# Changes to a nanobody against a Pseudomonadota peroxiredoxin

Target, peroxiredoxin from Pseudomonadota (possibly a single domain): MPGVRGLTIVVASTDAERFGSACTLASAHAALGGRTRLYLHDAAVRVLTAEHRLLATAQELGVAVIACQTGLAAQGVALPAGTEGGGMVSLLADLGDDRLIVV

Starting nanobody, numbered sequentially along the chain: QVQLQESGGGLVQAGGSLRLSCAASGTIFGIVLTGWYRQAPGKEREFVATISRGGITFYADSVKGRFTISRDNAKNTVYLQMNSLKPEDTAVYYCAVILNGPYRVHYWGQGTQVTVSS

Computed backbone of the complex, before any changes:
């Protein structure tokens, strides 16, 4: 898909409405064919404890969901199938020319 | 490793309809999205519509309400129903698929001409 830069979204808050917006943005970007990553930072990993329709939509569209390893441990959250463990350093090491935003 | 066969283009009067088809074969299990793009002479290729494996759809604002993307999983075929066609819809329409993975590999069809006369 020509002209679509990758997008990496860091979810830094636990606010449900902000998380819904992050998923919507990720889905729209992925639908345009762009590489899209959604990184759940620290306590934000708690969204993985229950089904989330907008997150499931993003994953269906090929959004890579990456959960903070430190956050998973601190929150007692198991890494679900289809979700990848990681950290901020590895996220940035693989950033390339992606746009990076924090929500 | 994915082969796409497009069909259904042609010449049609303004207000008319056409249905484009995109049949996929080969290593199709990795396909996440199938979509349609178009390119008018002298213009950049633009997004038209896309559909996920599960049937989630997205449309460009310029075609919303007039175009419908759908899929037939048994035939591995994606359709674009184009209604209320306008001269500005004239373009070569390309089918494209996107495979999941770190490289986000894209395969493109050869394109099919759609010409809408006034």
């Amino acid at each position: 898909m020509p002209g679509v830069r990758g997008l990496t979204i860091v979810v830094a808050s636990t606010d449900a409405e902000r998380f819904g917006s992050a998923c919507t943005l990720a889905s729209a970007h992925a639908a345009l064919g762009g590489r899209t990553r959604l990184y759940l930072h620290d306590a934000a990993v708690r969204v993985l404890t229950a089904e989330h329709r907008l997150l499931a939509t993003a994953q269906e569209l090929g959004v890579a969901v990456i959960a903070c390893q430190t956050g998973l441990a601190a929150q007692g959250v198991a890494l679900p199938a289809g979700t990848e463990g990681g950290g901020m350093v590895s996220l940035l090491a693989d950033l390339g020319d992606d746009r990076l935003i924090v929500v | 490793q994915v082969q796409l066969q497009e069909s259904g283009g042609g010449l049609v009067q303004a207000g008319g309809s056409l249905r484009l088809s995109c049949a996929a074969s080969g290593t199709i299990f990795g396909i996440v999205l199938t979509g349609w793009y178009r390119q008018a002479p002298g213009k950049e290729r633009e997004f038209v519509a896309t559909i996920s494996r599960g049937g989630i759809t997205f449309y460009a604002d310029s075609v919303k309400g007039r175009f419908t993307i759908s899929r037939d999983n048994a035939k591995n075929t994606v359709y674009l129903q184009m209604n209320s066609l306008k001269p500005e819809d004239t373009a070569v329409y390309y089918c494209a698929v996107i495979l999941n993975g770190p490289y986000r590999v894209h395969y493109w069809g050869q394109g099919t001409q759609v010409t809408v006369s006034s």

All structures and binding outcomes here came from prediction, not measurement.

## Variant 1: S52K+G55R

Both changes fell in the binder's CDR2. S52 had hydrogen-bonded to and rested against E60, on a target helix, while G55 only grazed that glutamate.

With S52K+G55R, the complex was predicted to form far less readily, and the starting nanobody remained the working design. The variant could not be placed reliably on the target. Positive charges might seem to suit a glutamate, but these long side chains probably did not fit where a serine and a glycine had been.

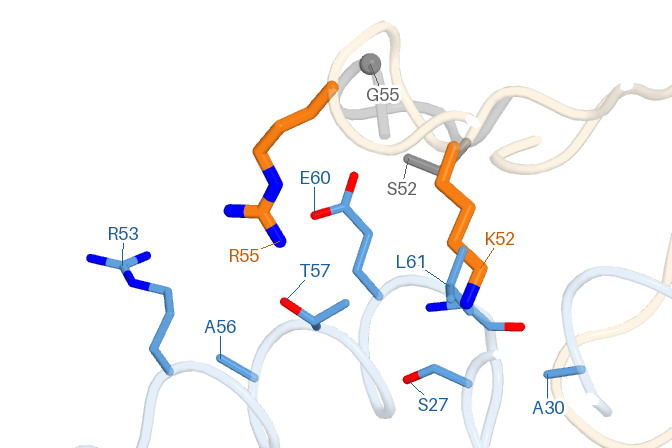
S52K+G55R laid onto the earlier pose near target T57, E60 and L61, with old side chains in gray, new ones in orange and target residues in blue. Each close-up shows one of several predicted models, with close polar atoms joined by dashes; a bond that most other predictions lack is treated as absent in the text.

## Variant 2: V32T+R104Q+H106A

In the binder's CDR1, V32 had leaned on target L61. In CDR3, R104 had hydrogen-bonded to the backbone of target G34, L61 and G62 and lain along G34 and R35. Binder H106 had touched target M1 and bonded to the backbone of G33.

This variant was predicted to bind far more weakly than the working design and was set aside. No trustworthy binding arrangement emerged. Losing R104 was a plausible cause, since glutamine lacks arginine's reach and its capacity to donate to several carbonyls at once, but the other changes could have contributed.

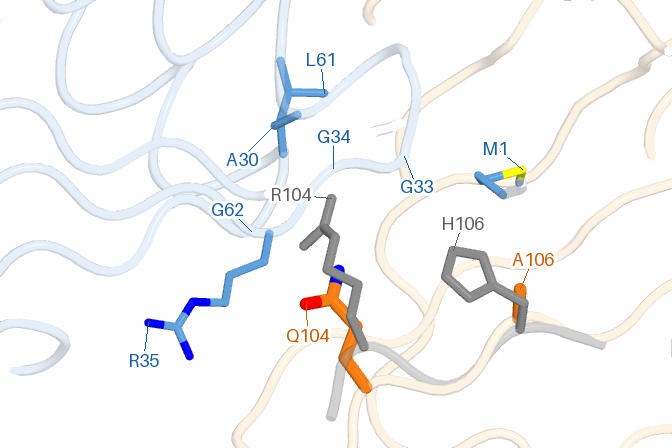
R104Q and H106A laid onto the earlier pose, with target M1, G33, G34, R35, L61 and G62.

## Variant 3: R53Y+G54Q

Binder R53 had only brushed target E60, whereas its CDR2 neighbor G54 had hydrogen-bonded to E60 through its own backbone.

R53Y+G54Q looked like a far worse binder in the prediction and was dropped. Its position on the target was uncertain. Glycine permits backbone angles that other residues resist, so glutamine may have distorted the turn facing E60, although its effect could not be separated from that of R53Y.

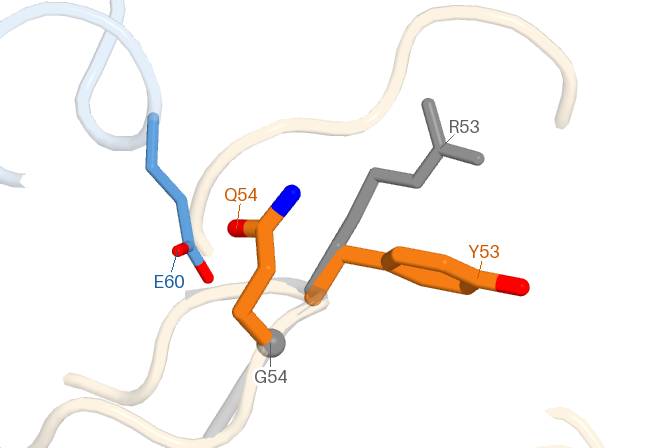
G54Q and R53Y laid onto the earlier pose beside target E60.

## Variant 4: S52D+F58M+N100M

Binder S52 had bonded to target E60, and F58 in CDR2 had covered the helical target residues A31 and L61. N100 in CDR3 had made only glancing contact with target G62.

The modelled grip on the target loosened greatly, so the working design stood. No dependable complex was obtained. Aspartate would have put a negative charge beside E60 in place of a hydrogen-bond donor, a likely liability whatever the methionines did.

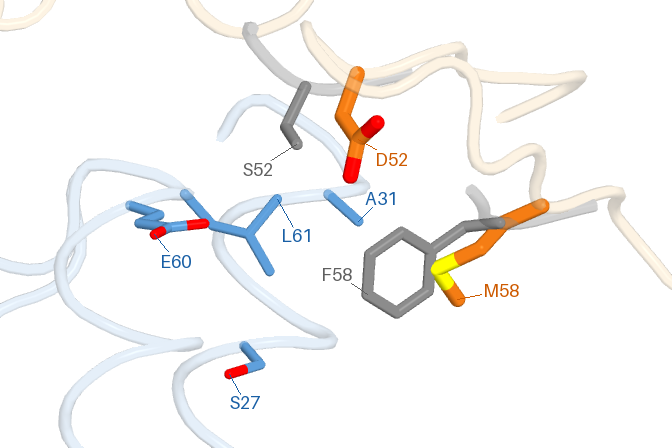
F58M and S52D, with target S27, A31, E60 and L61.

## Variant 5: I56V+F58E

In CDR2, binder I56 had sat against target T57 and E60, and F58 against A31 and L61.

I56V+F58E was predicted to be strongly unfavorable for binding and was not kept. The variant found no well-defined site. Pressing a carboxylate against alanine and leucine would strip it of water without supplying a partner, which probably mattered more than shortening I56.

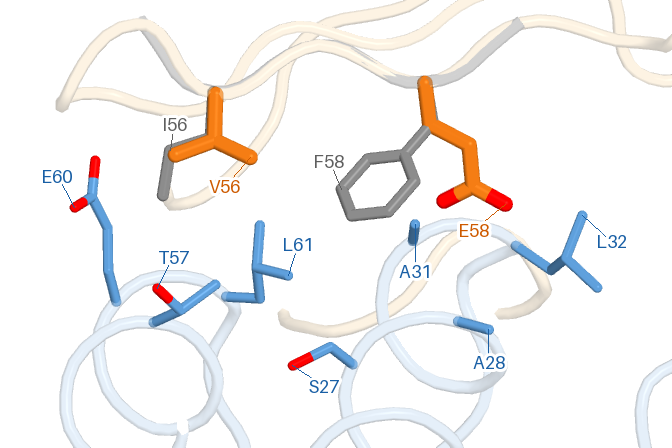
I56V+F58E laid onto the earlier pose, with target A31, T57, E60 and L61.

## Variant 6: R53F+F58Y

Binder R53 had been at the fringe of target E60, and F58 had made nonpolar contact with A31 and L61.

Predicted affinity went down, though less steeply than in the preceding variants, and the working design was retained. The docking was again unreliable. Tyrosine's hydroxyl may have been poorly accommodated at this nonpolar patch, or removing R53 may have cost some attraction to E60.

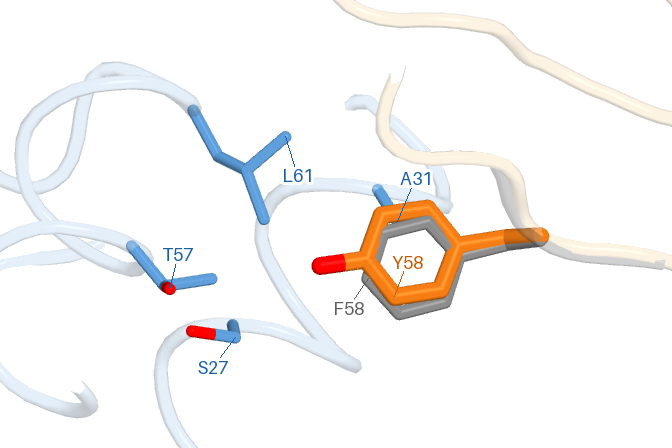
F58Y laid onto the earlier pose, with target S27, A31, T57 and L61.

## Variant 7: V32N+H106F

Binder V32 had touched target L61. Binder H106 had lain against target M1 and hydrogen-bonded to the backbone of G33.

With V32N+H106F, the complex was predicted to form more readily, and this became the working design. Binder F106 rested on target M1 and G33, N32 had no stable partner, and F58 gained contact with target S27. Elsewhere, binder T50 left A31, W108 left M1, and R104 lost its bond to G62. Phenylalanine may have suited the methionine and exposed glycine well enough to offset those losses, but neither change was tested alone.

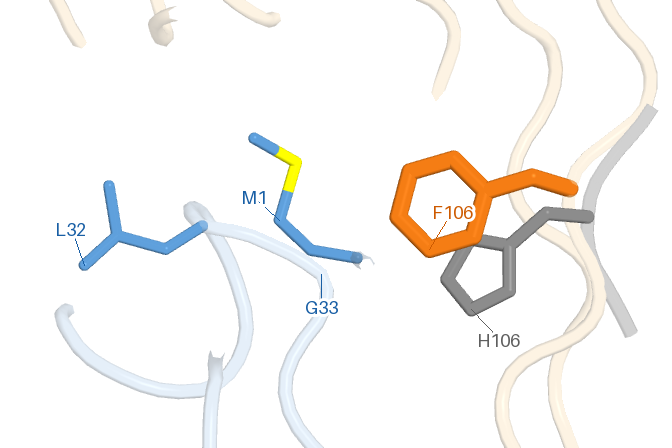
H106F with target M1, L32 and G33.

## Variant 8: S52A+Y103I+F106Y

Binder S52 had donated a hydrogen bond to target E60. In CDR3, Y103 had skimmed target R35 and D94, and F106 had covered M1 and G33.

This variant was computed to be a much weaker binder, leaving the working design unchanged. Its placement could not be trusted. Alanine fits wherever serine does but has no hydroxyl, so the missing bond to E60 was a reasonable suspect, alongside the CDR3 changes.

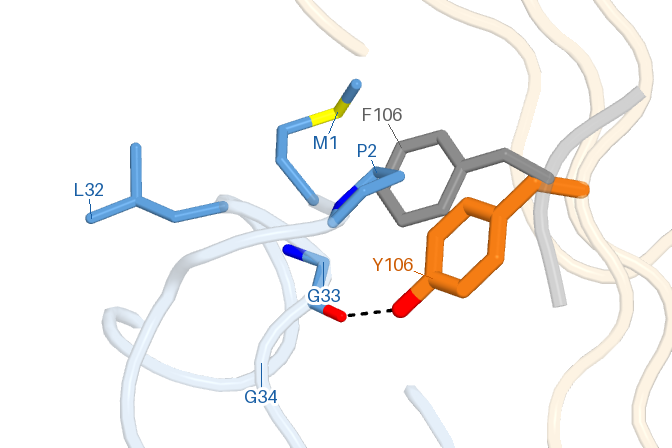
F106Y with target M1, P2, L32, G33 and G34.

## Variant 9: T57A+F106R

The binder's own T57, in CDR2, had no lasting contact with the target. Binder F106 had rested on target M1 and G33.

T57A+F106R looked like a better binder in the prediction and became the working design. Binder A57 remained out of contact, while R106 traded the ring's packing for a hydrogen bond to the backbone of target L32. Binder N32 now bonded to the backbone of target E60, and T50 returned to A31. Carbonyls near helix ends often lack partners, which could explain why arginine suited this spot, though T57A may have helped indirectly.

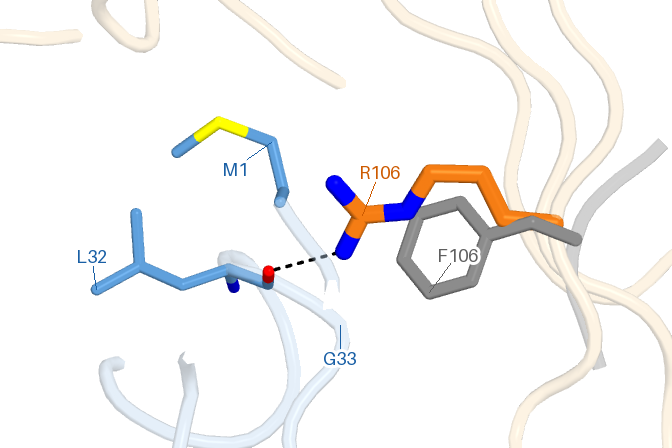
F106R with target M1, L32 and G33.

## Variant 10: T50N+G54H+R106S

Binder T50 in CDR2 had touched target A31, the backbone of G54 had bonded to E60, and R106 had bonded to the backbone of target L32.

The predicted grip loosened sharply, and the variant was discarded. No convincing complex was modelled. Serine was probably too short to reach L32, asparagine offered A31 a more polar surface, and histidine may have strained the glycine turn. Any of these could have been responsible.

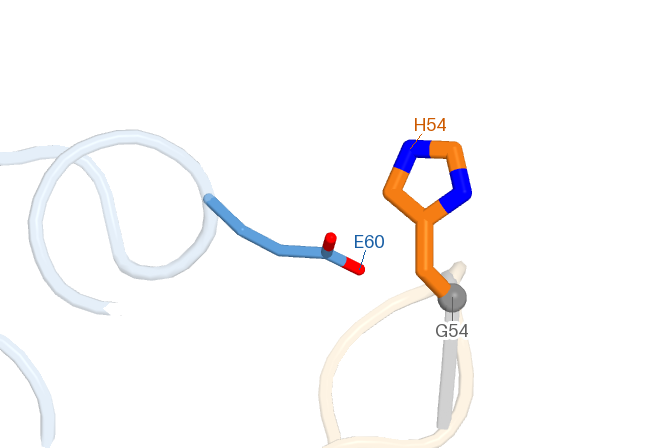
G54H laid onto the earlier pose beside target E60.

## Variant 11: F29S+F58V

Binder F29 in CDR1 had made no persistent target contact. Binder F58 had by now settled against target A28 and A31.

F29S+F58V was predicted to be highly unfavorable for binding, so the working design stayed. The variant's binding position was unresolved. Valine reduced the nonpolar surface at position 58, and F29 might have supported its own loop, but the contacts established neither as the cause.

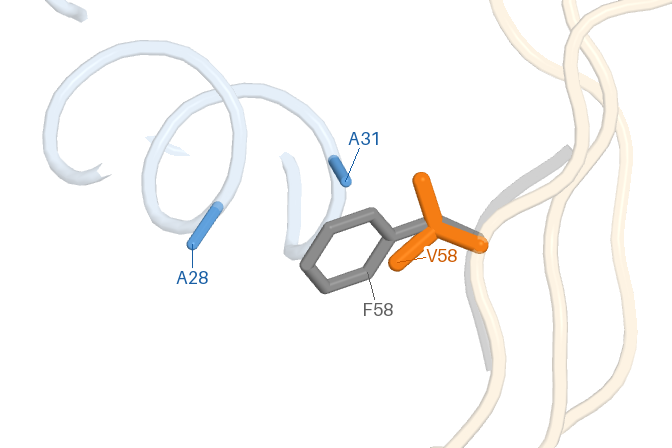
F58V laid onto the earlier pose, with target A28 and A31.

## Variant 12: N100S+V105T

Neither N100 nor V105, both in the binder's CDR3, had been in regular contact with the target.

Predicted affinity stayed about the same, and the changes were not carried forward. S100 and T105 were likewise out of contact, consistent with modest substitutions away from the binding surface having little net effect.

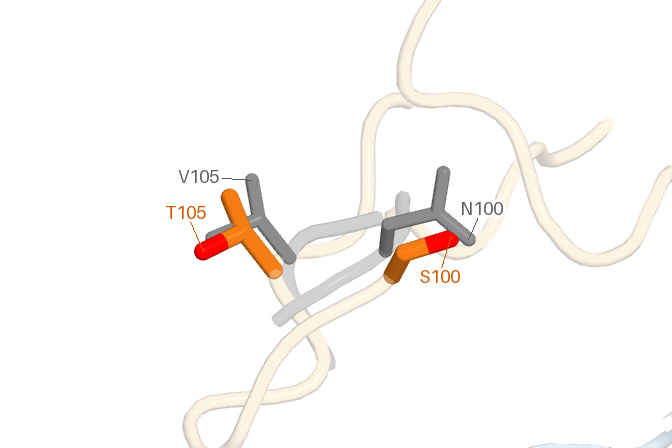
N100S+V105T, with no target residue close enough to be drawn.

## Variant 13: F58L+R106I

Binder F58 had lain over target A28 and A31, and R106 had hydrogen-bonded to the backbone of target L32.

With F58L+R106I, the complex was expected to form far less readily, and the working design was kept. The prediction gave no secure placement. Leucine preserved the nonpolar character at 58, so suspicion fell more on isoleucine, which could neither make arginine's bond nor offer a flat ring like the earlier F106.

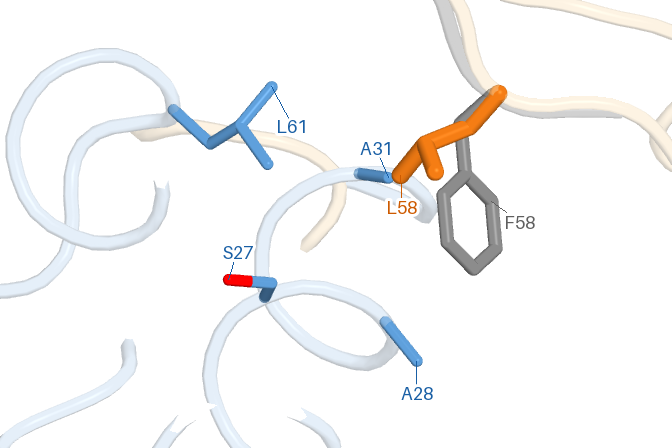
F58L laid onto the earlier pose, with target S27, A28, A31 and L61.

## Variant 14: S52A+G54D

Both binder residues had hydrogen-bonded to target E60, S52 through its side chain and G54 through its backbone.

As a variant of the working design, S52A+G54D was predicted to bind far more weakly and was not adopted. Here the complex could still be inspected. A52 only grazed target E60 and L61, while D54 pressed against E60 with a like charge, and binder F58 slipped off A28. Exchanging the hydrogen bonds for electrostatic repulsion probably accounted for the decline.

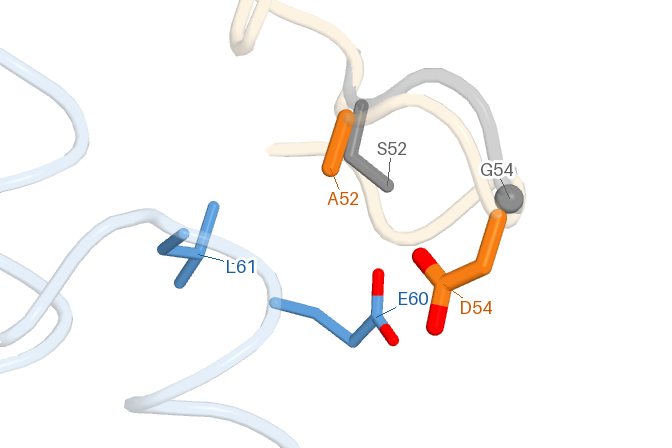
S52A+G54D with target E60 and L61.

## Variant 15: L33Y+G54N+G55P

Binder L33 in CDR1 had nestled against target A31 and L61. In CDR2, G54 had bonded to E60 and G55 had lightly touched it.

This variant looked far worse than the working design in the prediction and was left behind. It had no clear binding mode. Tyrosine may have crowded the space leucine filled, while replacing both glycines, one with rigid proline, could have reshaped the turn around E60.

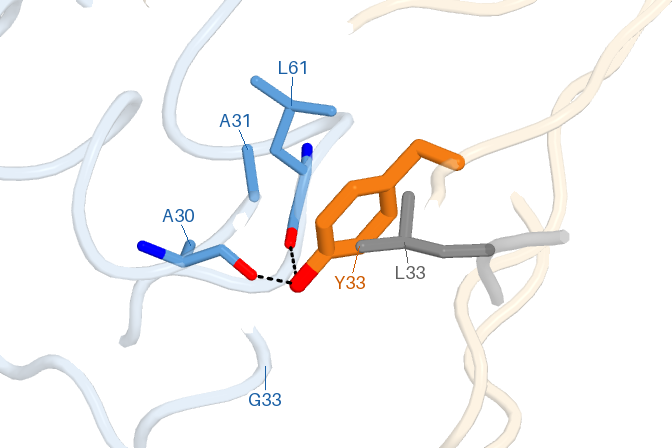
L33Y with target A30, A31, G33 and L61.

## Variant 16: F29S+F58V+V105T

Binder F29 and V105 had lacked stable target contacts, and F58 had covered target A28 and A31.

The modelled grip tightened, and this became the working design. V58 sat against target A31 and L61, and framework residue Y37 gained a hydrogen bond to the backbone of target L32. S29 and T105 stayed out of contact. The smaller valine may have let the binder seat differently. Yet only V105T separated this variant from variant 11, and it had brought no gain alongside N100S. The contacts did not explain the reversal, so the benefit was best assigned, cautiously, to the combination.

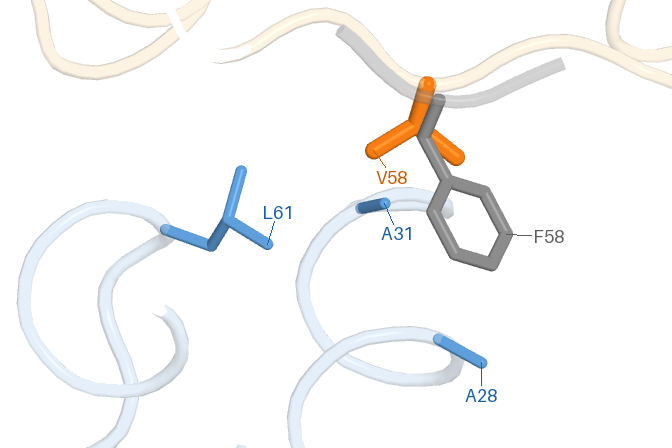
F58V with target A28, A31 and L61.

## Variant 17: L33G+P102V+R106N

Binder L33 had rested on target A31 and L61. In CDR3, P102 had just reached target R35, and R106 had bonded to the backbone of target L32.

L33G+P102V+R106N was predicted to be strongly unfavorable for binding and was not retained. No credible docked structure resulted. Glycine likely left a gap over the nonpolar patch, asparagine may have fallen short of L32, and losing proline could have loosened CDR3.

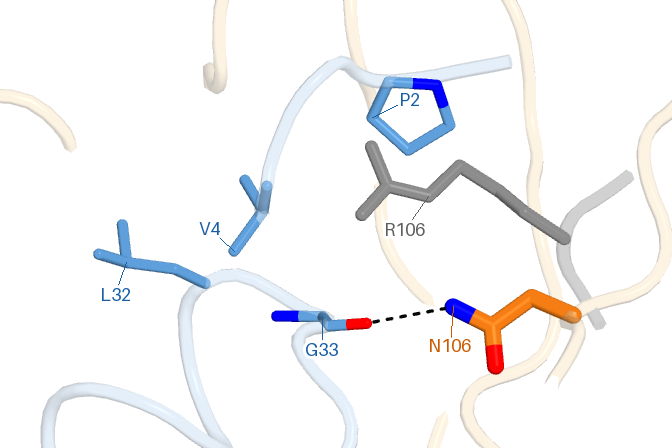
R106N with target P2, V4, L32 and G33.

## The final design and what the target favored

The best design was variant 16, which carried F29S+V32N+T57A+F58V+V105T+H106R relative to the start. It was predicted to bind far better than the starting nanobody, with moderate confidence in the interface.

Final sequence: QVQLQESGGGLVQAGGSLRLSCAASGTISGINLTGWYRQAPGKEREFVATISRGGIAVYADSVKGRFTISRDNAKNTVYLQMNSLKPEDTAVYYCAVILNGPYRTRYWGQGTQVTVSS

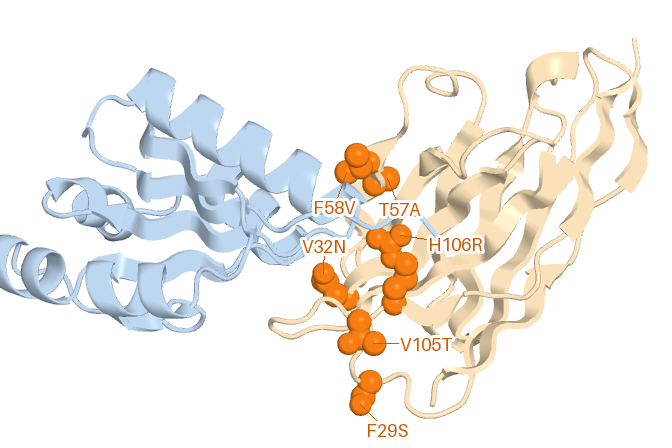
The whole final complex, with the target in pale blue, the binder in pale orange and side chains that differ from the start as orange spheres.

The predictions favored nonpolar cover for the target's helical A31 and L61, supplied by binder L33 and V58, with T50 on A31 and I56 spanning target T57, E60 and L61. Position 58 accepted phenylalanine or, in one combination, valine. Binder F47, I98 and W108 extended the packing to target L32, G33 and M1, respectively.

At target E60, they favored a small hydrogen-bond donor at binder position 52 and glycine at 54. Every variant that replaced either scored far worse. The target's exposed backbone favored donors too: binder R104 reached A30 and L61, R106 and Y37 reached L32, and N32 reached E60. Position 106 also accommodated histidine or phenylalanine against target M1 and G33.

The predictions argued against acidic residues beside E60 or on the A31 and L61 patch, bulk in the CDR2 turn, and short side chains at binder positions 33, 104 and 106. Because every variant combined changes, these preferences remained inferences rather than isolated effects.